# Editing a minibinder against a Sedimentibacter SCP domain protein

The binder covers a surface of the SCP domain-containing protein from Sedimentibacter that is built from loops, a short strand and parts of two helices. Aromatic side chains lie there among polar groups and accessible backbone, offering both packing surfaces and hydrogen-bond partners. All structures and binding effects here are predictions, and none of the binders has been made or assayed.

Target sequence: MVQTAPPVNTNYEQRVVQLVNAERQAYGLPALYYDQAISNVARTKSQDMAVNRYFDHYSPTYGMANDMLLSFGITWSAWGENIASGQETPEEVVRQWMTSPTHRQNILAKHFTFLGVGYYVDSSGTPYWTQMFTTDDK

Starting binder, 86 residues: QSDVDEFIEVLEDEELKKNPSREQDSEMQEQVKNFSLDELIELAERLEEILEEEEEKLETEEEEIYFSFVQNLLYYVYYLIRKKRQ

Modelled complex:
């Protein structure tokens, strides 16, 4: 029996982290630490949106990012989430987040210390992107 | 005094602003689920005003944490508005 899960493309997720930290450096901010466990949650969120055909911070399955992080065993004092759909490259998605005041605020927040990124492409070829930010490392 | 006014009064409590907890985040999300569409629209406008004011004075970690708390609440309120309009 062969299991057929879609491949995980972590190169784009890692590139988003690099681009976020380049933006933060340009603003004189410390780098966010890439967190694999948070990235697994963010990727699950991107997949959830793609498979269940919604685009929203609230997941009918998992709730908001705070509840989702907790359900995956990740604790936080503060949290944030950016989502996007349709951008084909890490450069495009980060550029668009940076032009949006509320998304940019998460990327440039002084109090976040960790970043996870999730990338998933649906069956029609539409990419979904999720960033999850947290303050505490547990 | 409306339910929105009472909610905002709690949200702007100085002790909450200094250290909003995960329990408070969850409790406030549960509370806003019970608001009517008109109340949610009013709440969204009030939260937008708070975020605009707080953005002008983001200097400390406590202020950024509170800003993030309010921003995430606003996103949940937007979701509820969209669901009620369907």
């Amino acid at each position: 029996m062969v299991q057929t899960a879609p491949p995980v493309n972590t190169n784009y997720e890692q590139r988003v982290v690099q681009l976020v930290n380049a933006e933060r450096q340009a603003y004189g901010l410390p780098a966010l630490y890439y967190d694999q466990a948070i990235s697994n949650v963010a990727r699950t969120k991107s997949q959830d949106m793609a498979v269940n055909r919604y685009f929203d911070h609230y997941s009918p399955t998992y709730g908001m990012a705070n509840d989702m992080l907790l359900s995956f065993g990740i604790t936080w004092s503060a949290w944030g989430e950016n989502i996007a759909s349709g951008q084909e490259t890490p450069e495009e998605v980060v550029r668009q987040w940076m032009t949006s005041p509320t998304h940019r605020q998460n990327i440039l927040a002084k109090h976040f210390t960790f970043l996870g990124v999730g990338y998933y492409v649906d069956s029609s070829g539409t990419p979904y992107w999720t960033q999850m930010f947290t303050t505490d490392d547990k | 005094q409306s339910d929105v006014d009472e909610f905002i009064e709690v949200l702007e409590d100085e002790e909450l602003k200094k250290n909003p907890s995960r329990e408070q985040d969850s409790e406030m999300q549960e509370q806003v689920k019970n608001f009517s569409l008109d109340e949610l629209i009013e709440l969204a406008e009030r939260l937008e005003e708070i975020l605009e004011e707080e953005e002008e004075k983001l200097e400390t970690e406590e202020e950024e944490i509170y800003f993030s708390f309010v921003q995430n609440l606003l996103y949940y309120v937007y979701y509820l508005i969209r669901k009620k309009r369907q």

The binder makes most of its contacts through helix 5, with further contacts from helix 3. Each trial applies its edits to the parent sequence, meaning the best design so far, and is compared with it.

## The target's Trp79 and the surrounding loops

Trial 1 makes the edit p.Gln29Gly in helix 3, where the glutamine only grazes target Met64 and Asn66. Computed binding is essentially unchanged, and the parent sequence stays. Gly29 has no lasting contact, while binder Asp25 gains packing with target Trp76 and binder Glu64 loses it with target Ala109. The glutamine apparently contributes little.

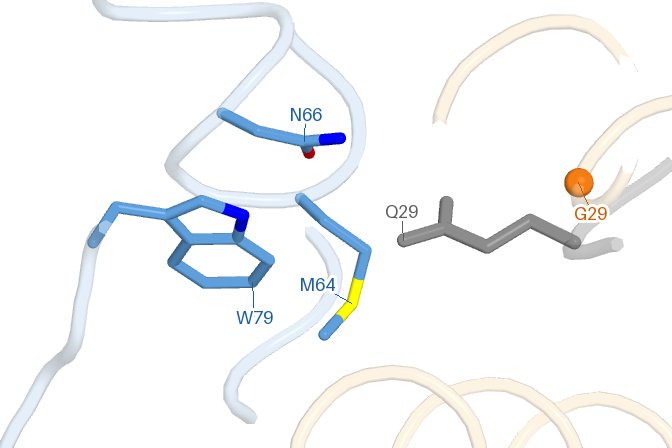
The p.Gln29Gly edit beside target Met64, Asn66 and Trp79, with the old side chain in gray, the new residue in orange and the target in blue. Here and below, any dashes link polar atoms that lie close in one sampled model; the text goes by what most predictions agree on, which may be fewer bonds.

Trial 2 combines p.Glu59Asp/p.Gln71Leu/p.Tyr79Arg. In the binder, loop residue Glu59 brushes target Lys110, Gln71 hydrogen-bonds to target Asn106, and Tyr79 rests against target Asp56 and Tyr58. The variant ranks lower and is dropped. It has no reliably modelled placement; losing a hydrogen bond or an aromatic contact could be responsible, but the edits cannot be separated.

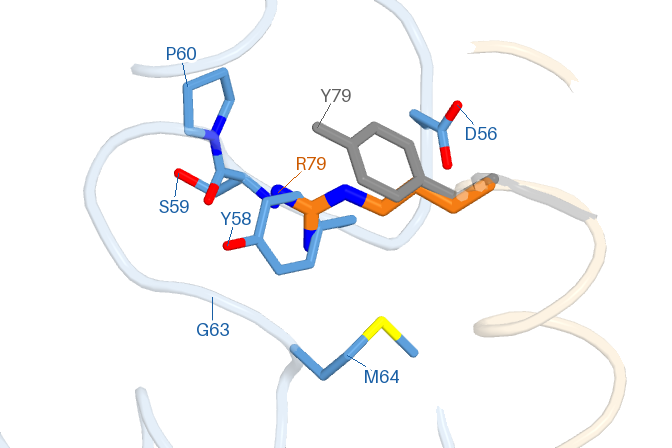
The p.Tyr79Arg edit, overlaid on the parent pose, near target Asp56, Tyr58 and Met64.

Trial 3 applies p.Glu64Val/p.Asn72Asp/p.Tyr79Phe, all in helix 5. Binder Glu64 lies along target Ala109, Lys110 and His111, hydrogen-bonding to the backbone of the last two and to the histidine side chain. Binder Asn72 touches target Trp79 and bonds to its backbone, and binder Tyr79 meets target Asp56 and Tyr58. The result is a predicted loss, with an uncertain pose. Valine cannot make the glutamate's hydrogen bonds and aspartate lacks the amide donor, so either may contribute.

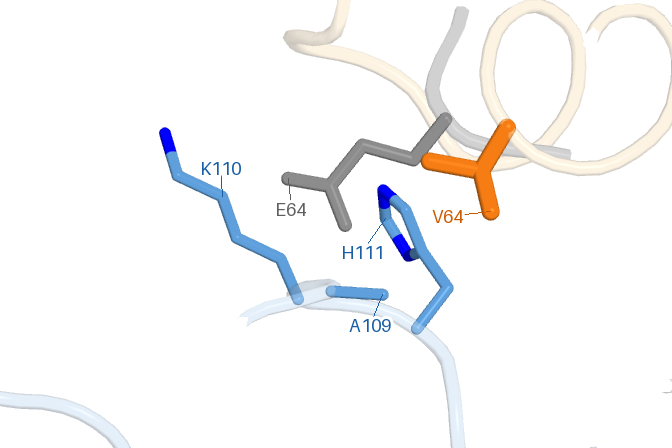
The p.Glu64Val edit at target Ala109, Lys110 and His111.

Trial 4 tests p.Asn72Ile alone, replacing the amide that contacts the side chain and backbone of target Trp79. Computed binding goes down, and the edit is not kept. No dependable pose emerges. A hydrophobic side chain might seem suited to a tryptophan neighbour, but the likely need here is a hydrogen bond to the strand's backbone, which isoleucine cannot supply.

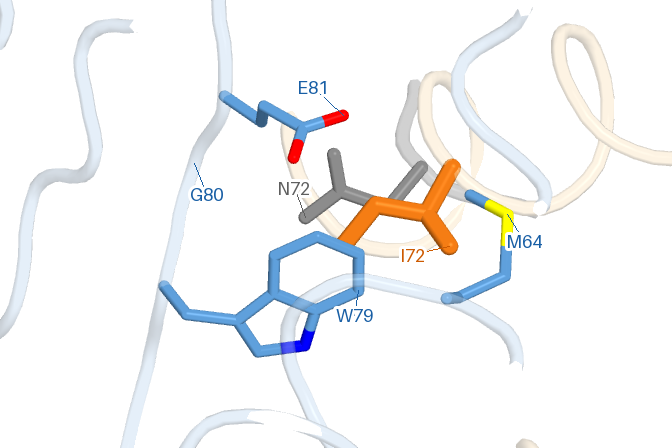
The p.Asn72Ile edit with target Met64, Trp79, Gly80 and Glu81.

## From the target's His111 loop to Asp56

Trial 5 introduces p.Ser68Ile in helix 5, where the serine scarcely reaches target Trp79, His111 and Phe112. The predicted gain is large, and Ile68 enters the parent sequence. It packs against target Gln105, His111 and Phe112, although binder Ile65 loses contact with target Ala78. The branched hydrocarbon probably fills a space that serine leaves open, burying nonpolar surface beside the rings.

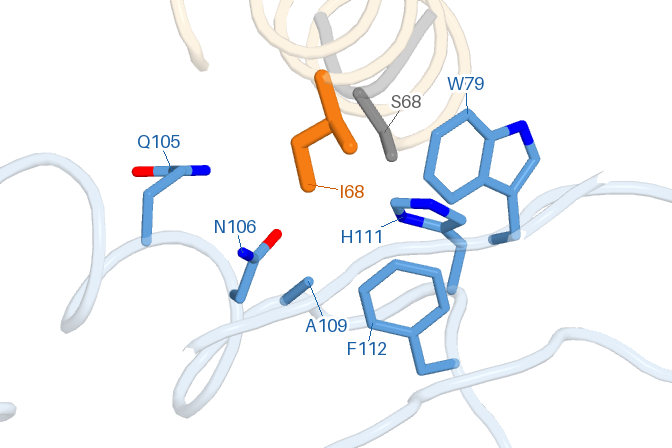
The p.Ser68Ile edit among target Trp79, Gln105, His111 and Phe112.

Trial 6 makes p.Phe67Leu/p.Ile68Phe/p.Tyr79Met. Binder Phe67 leans on target Gln105, Ile68 sits against target Gln105, His111 and Phe112, and Tyr79 covers target Asp56 and Tyr58. This combination ranks far lower and is discarded. Its binding geometry is unresolved. A rigid phenyl ring may fit poorly at position 68, though the removal of two other aromatic contacts could matter as much.

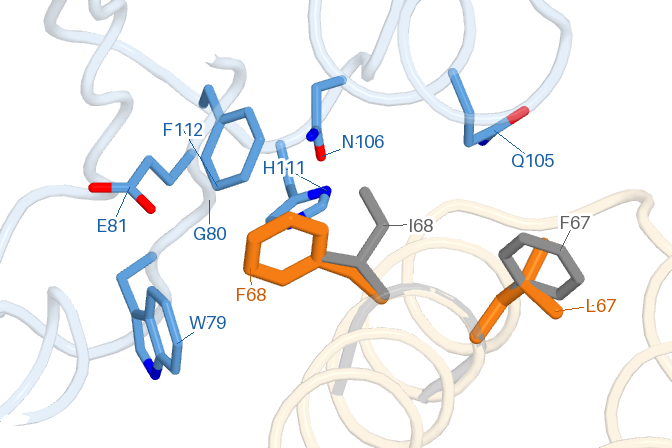
The p.Phe67Leu/p.Ile68Phe edits, overlaid on the parent pose, near target Trp79, Gln105, His111 and Phe112.

Trial 7 is p.Glu61Gln/p.Glu64Lys/p.Asn72Asp. Binder Glu61 contacts target Lys110 and His111, Glu64 hydrogen-bonds to that same loop, and Asn72 bonds to the backbone of target Trp79. The set is computed to be strongly unfavorable, and the variant cannot be placed with certainty. Reversing a charge beside target Lys110 is a plausible cause, but the other two edits may share the cost.

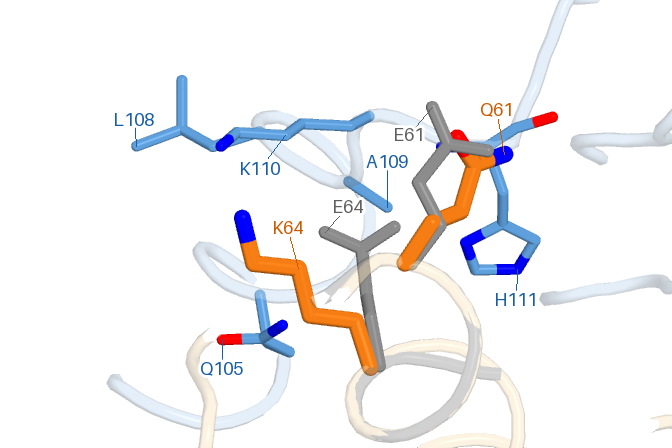
The p.Glu61Gln/p.Glu64Lys edits, overlaid on the parent pose, by target Ala109, Lys110 and His111.

Trial 8 pairs p.Asp3Thr/p.Arg82Lys. Binder Asp3, in helix 1, has no regular partner on the target, whereas Arg82, late in helix 5, forms a salt bridge with target Asp56. Computed binding goes up, and both edits are carried forward. Lys82 keeps the salt bridge and Thr3 stays out of contact, so the contacts do not explain the gain or show which edit provides it.

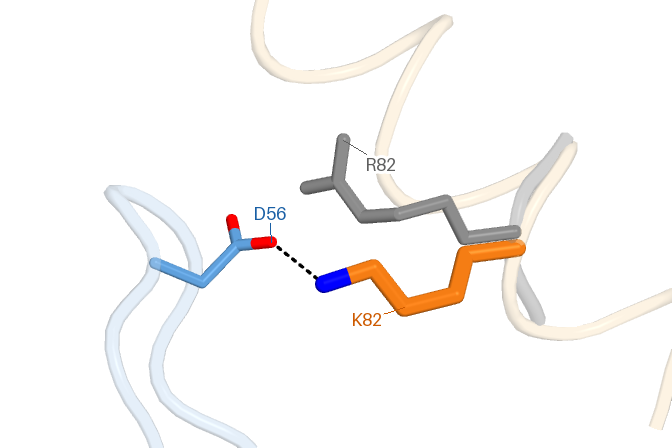
The p.Arg82Lys edit opposite target Asp56.

Trial 9 puts hydrophobic residues early in helix 5 with p.Glu61Leu/p.Glu64Met. Binder Glu61 touches target His111, and Glu64 hydrogen-bonds to target Lys110 and His111. A large predicted loss follows, leaving the parent sequence as it is. There is no trustworthy pose to inspect. Both new side chains could offer packing, but this loop probably depends on polar partners for its backbone and histidine.

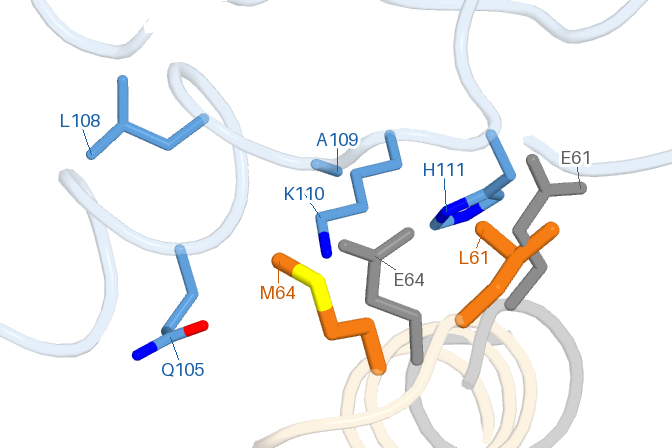
The p.Glu61Leu/p.Glu64Met edits alongside target Ala109, Lys110 and His111.

## The target's Gln105 helix and His57

Trial 10 adds a hydroxyl through p.Phe67Tyr, on the ring that lies against target Gln105. The variant ranks about level with the parent sequence, so Phe67 stays. Tyr67 makes the same contact, which suggests that the ring does the work and the hydroxyl adds little. Elsewhere, a salt bridge that the parent sequence shows between binder Arg22 and target Asp137 disappears.

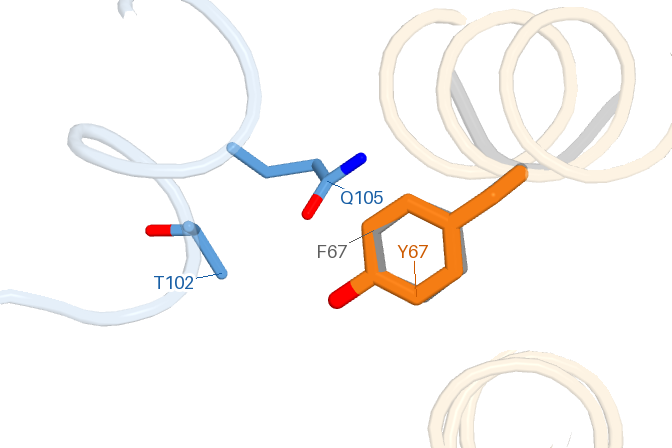
The p.Phe67Tyr edit next to target Thr102 and Gln105.

Trial 11 makes p.Tyr75Asp in helix 5, where the tyrosine rests on target His57. The edit is computed to be favorable and joins the parent sequence. Asp75 still touches His57, with no new bond to account for the gain. A small carboxylate may suit the polar surroundings of the histidine better than a bulky ring does.

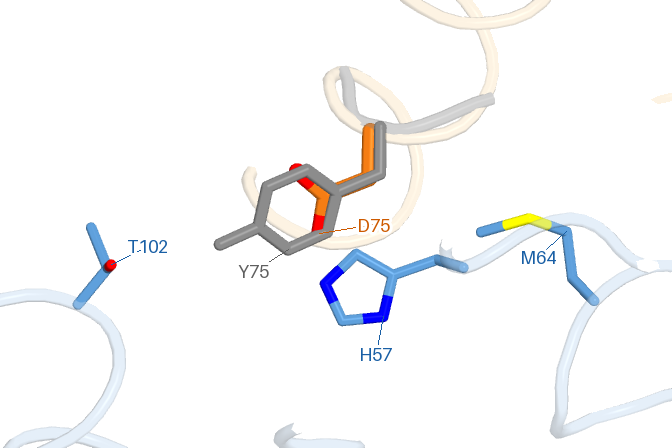
The p.Tyr75Asp edit with target His57, Met64 and Thr102.

## Binder helix 3 and the target's tryptophans

Trial 12 reverses a charge with p.Arg22Asp. The arginine lies across target Leu70 and Trp76, hydrogen-bonds to the Trp76 backbone and pairs with target Asp137. Computed binding goes down sharply, and Arg22 is retained. The variant has no well-defined pose. Aspartate is probably too short for the packing, cannot donate the hydrogen bond, and may repel Asp137.

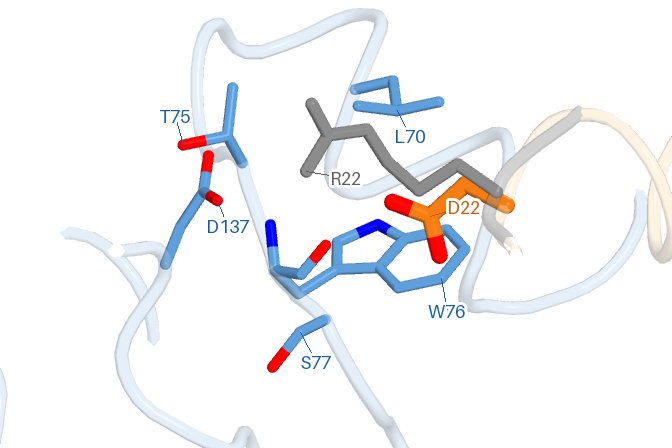
The p.Arg22Asp edit, overlaid on the parent pose, near target Leu70, Trp76 and Asp137.

Trial 13 combines p.Ser21Thr/p.Gln29Met/p.Leu47Gln. Binder Ser21, in a loop, and Leu47, in helix 4, make no persistent target contact, while Gln29 skims target Met64, Asn66, Asp67 and Trp79. The variant ranks higher, and all three edits are kept. Met29 now packs against target Met64 and Trp79, and Thr21 and Gln47 remain off the interface. A flexible nonpolar side chain on this hydrophobic patch is a reasonable explanation, although Met29 is not tested alone.

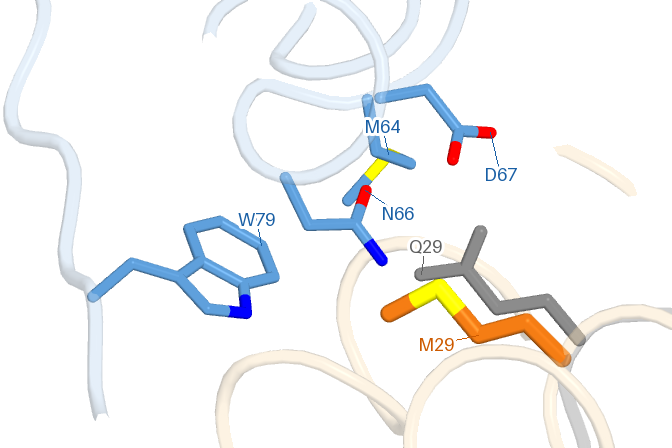
The p.Gln29Met edit facing target Met64, Asn66, Asp67 and Trp79.

## Charged positions across the interface

Trial 14 applies p.Asp75Arg/p.Lys82Arg. Binder Asp75 touches target His57, and Lys82 pairs with target Asp56. The predicted loss is large, and neither edit is adopted. Arg75 keeps the His57 contact and adds a hydrogen bond to the backbone of target Glu81, while Arg82 preserves the salt bridge.

Packing shifts elsewhere too. Binder Arg22 gains target Thr75 and binder Ile65 trades target His111 for Ala78, while binder Ile68 and Gln71 lose target Gln105 and Thr102, respectively. A long cation at position 75 may nudge helix 5 out of place, at a cost that the added bond does not repay. The return to Arg82 also undoes part of trial 8 and may contribute.

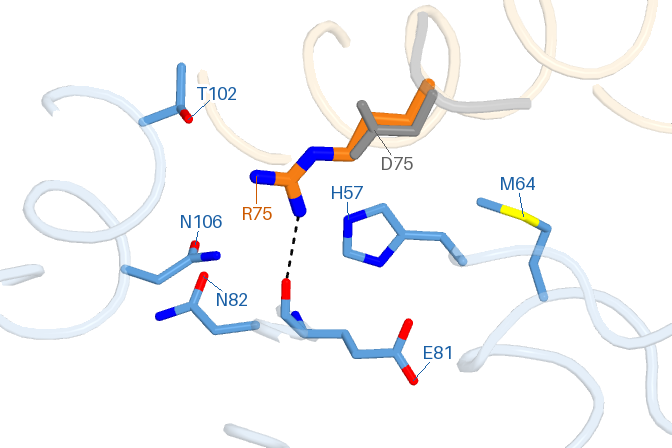
The p.Asp75Arg edit among target His57, Glu81, Thr102 and Asn106.

Trial 15 is p.Arg22Asn/p.Glu64Asn/p.Tyr76Trp. Binder Arg22 engages target Leu70, Trp76 and Asp137, Glu64 holds the target's His111 loop, and Tyr76 sits on target Tyr58 and Met64. The design ranks far lower and yields no reliable complex. Short, neutral asparagines probably replace neither charged residue well, and the effect of the larger ring at position 76 cannot be told apart from theirs.

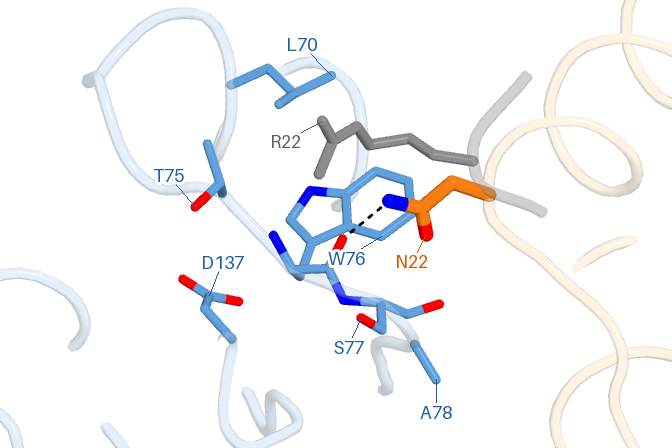
The p.Arg22Asn edit beside target Leu70, Trp76 and Asp137.

Trial 16 tests p.Glu64Lys by itself, replacing the carboxylate that bonds to the backbone of target Lys110 and His111 and to the histidine ring. It is computed to be strongly unfavorable, and Glu64 stays. Lys64 makes only glancing contact with target Gln105 and His111. Binder Glu61 picks up a hydrogen bond to the His111 backbone, evidently without making up the difference. This single edit supports the inference that losing Glu64 also contributes to the outcomes of trials 3, 7, 9 and 15.

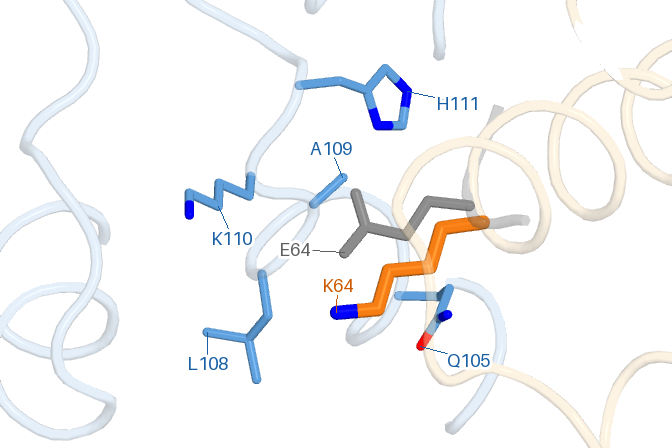
The p.Glu64Lys edit near target Gln105, Lys110 and His111.

## The whole interface

The best design comes from trial 13 and carries p.Asp3Thr/p.Ser21Thr/p.Gln29Met/p.Leu47Gln/p.Ser68Ile/p.Tyr75Asp/p.Arg82Lys. It ranks far higher than the starting binder, and its interface is modelled with confidence.

Final binder: QSTVDEFIEVLEDEELKKNPTREQDSEMMEQVKNFSLDELIELAERQEEILEEEEEKLETEEEEIYFIFVQNLLDYVYYLIKKKRQ

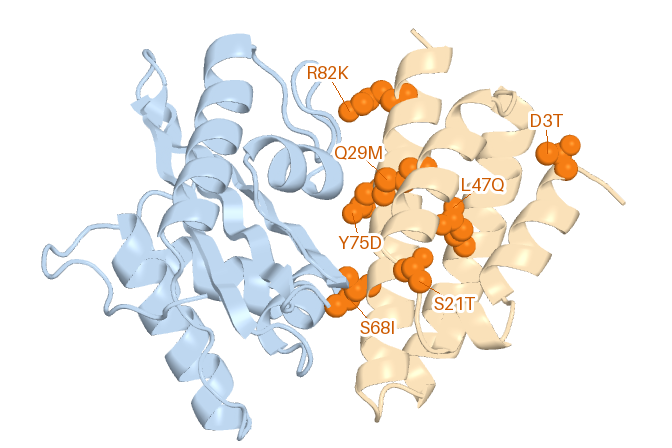
The final complex, with the target in pale blue, the binder in pale orange and the side chains that differ from the start as orange spheres.

The predictions favor a binder that hydrogen-bonds to the target's backbone through Glu64 at the His111 loop, Asn72 at Trp79, and Arg22 at Trp76, where the arginine also reaches target Asp137. Among these polar anchors they favor well-fitted hydrophobic packing: most clearly isoleucine at binder position 68, against target Gln105 and Phe112, and more tentatively methionine at 29, against target Met64 and Trp79.

At binder position 75, aspartate is preferred to tyrosine beside target His57, and at 67 phenylalanine and tyrosine serve about equally. The best design also keeps binder Tyr76 and Tyr79 against target Tyr58 and places Lys82 opposite target Asp56, though no trial isolates these positions.

The predictions argue against reversing the charge at binder position 22 or 64, and against replacing the amide at 72 with isoleucine. On the weaker evidence of combined edits, they also discourage neutral residues at 64, phenylalanine at 68, aspartate at 72 and arginine at 75.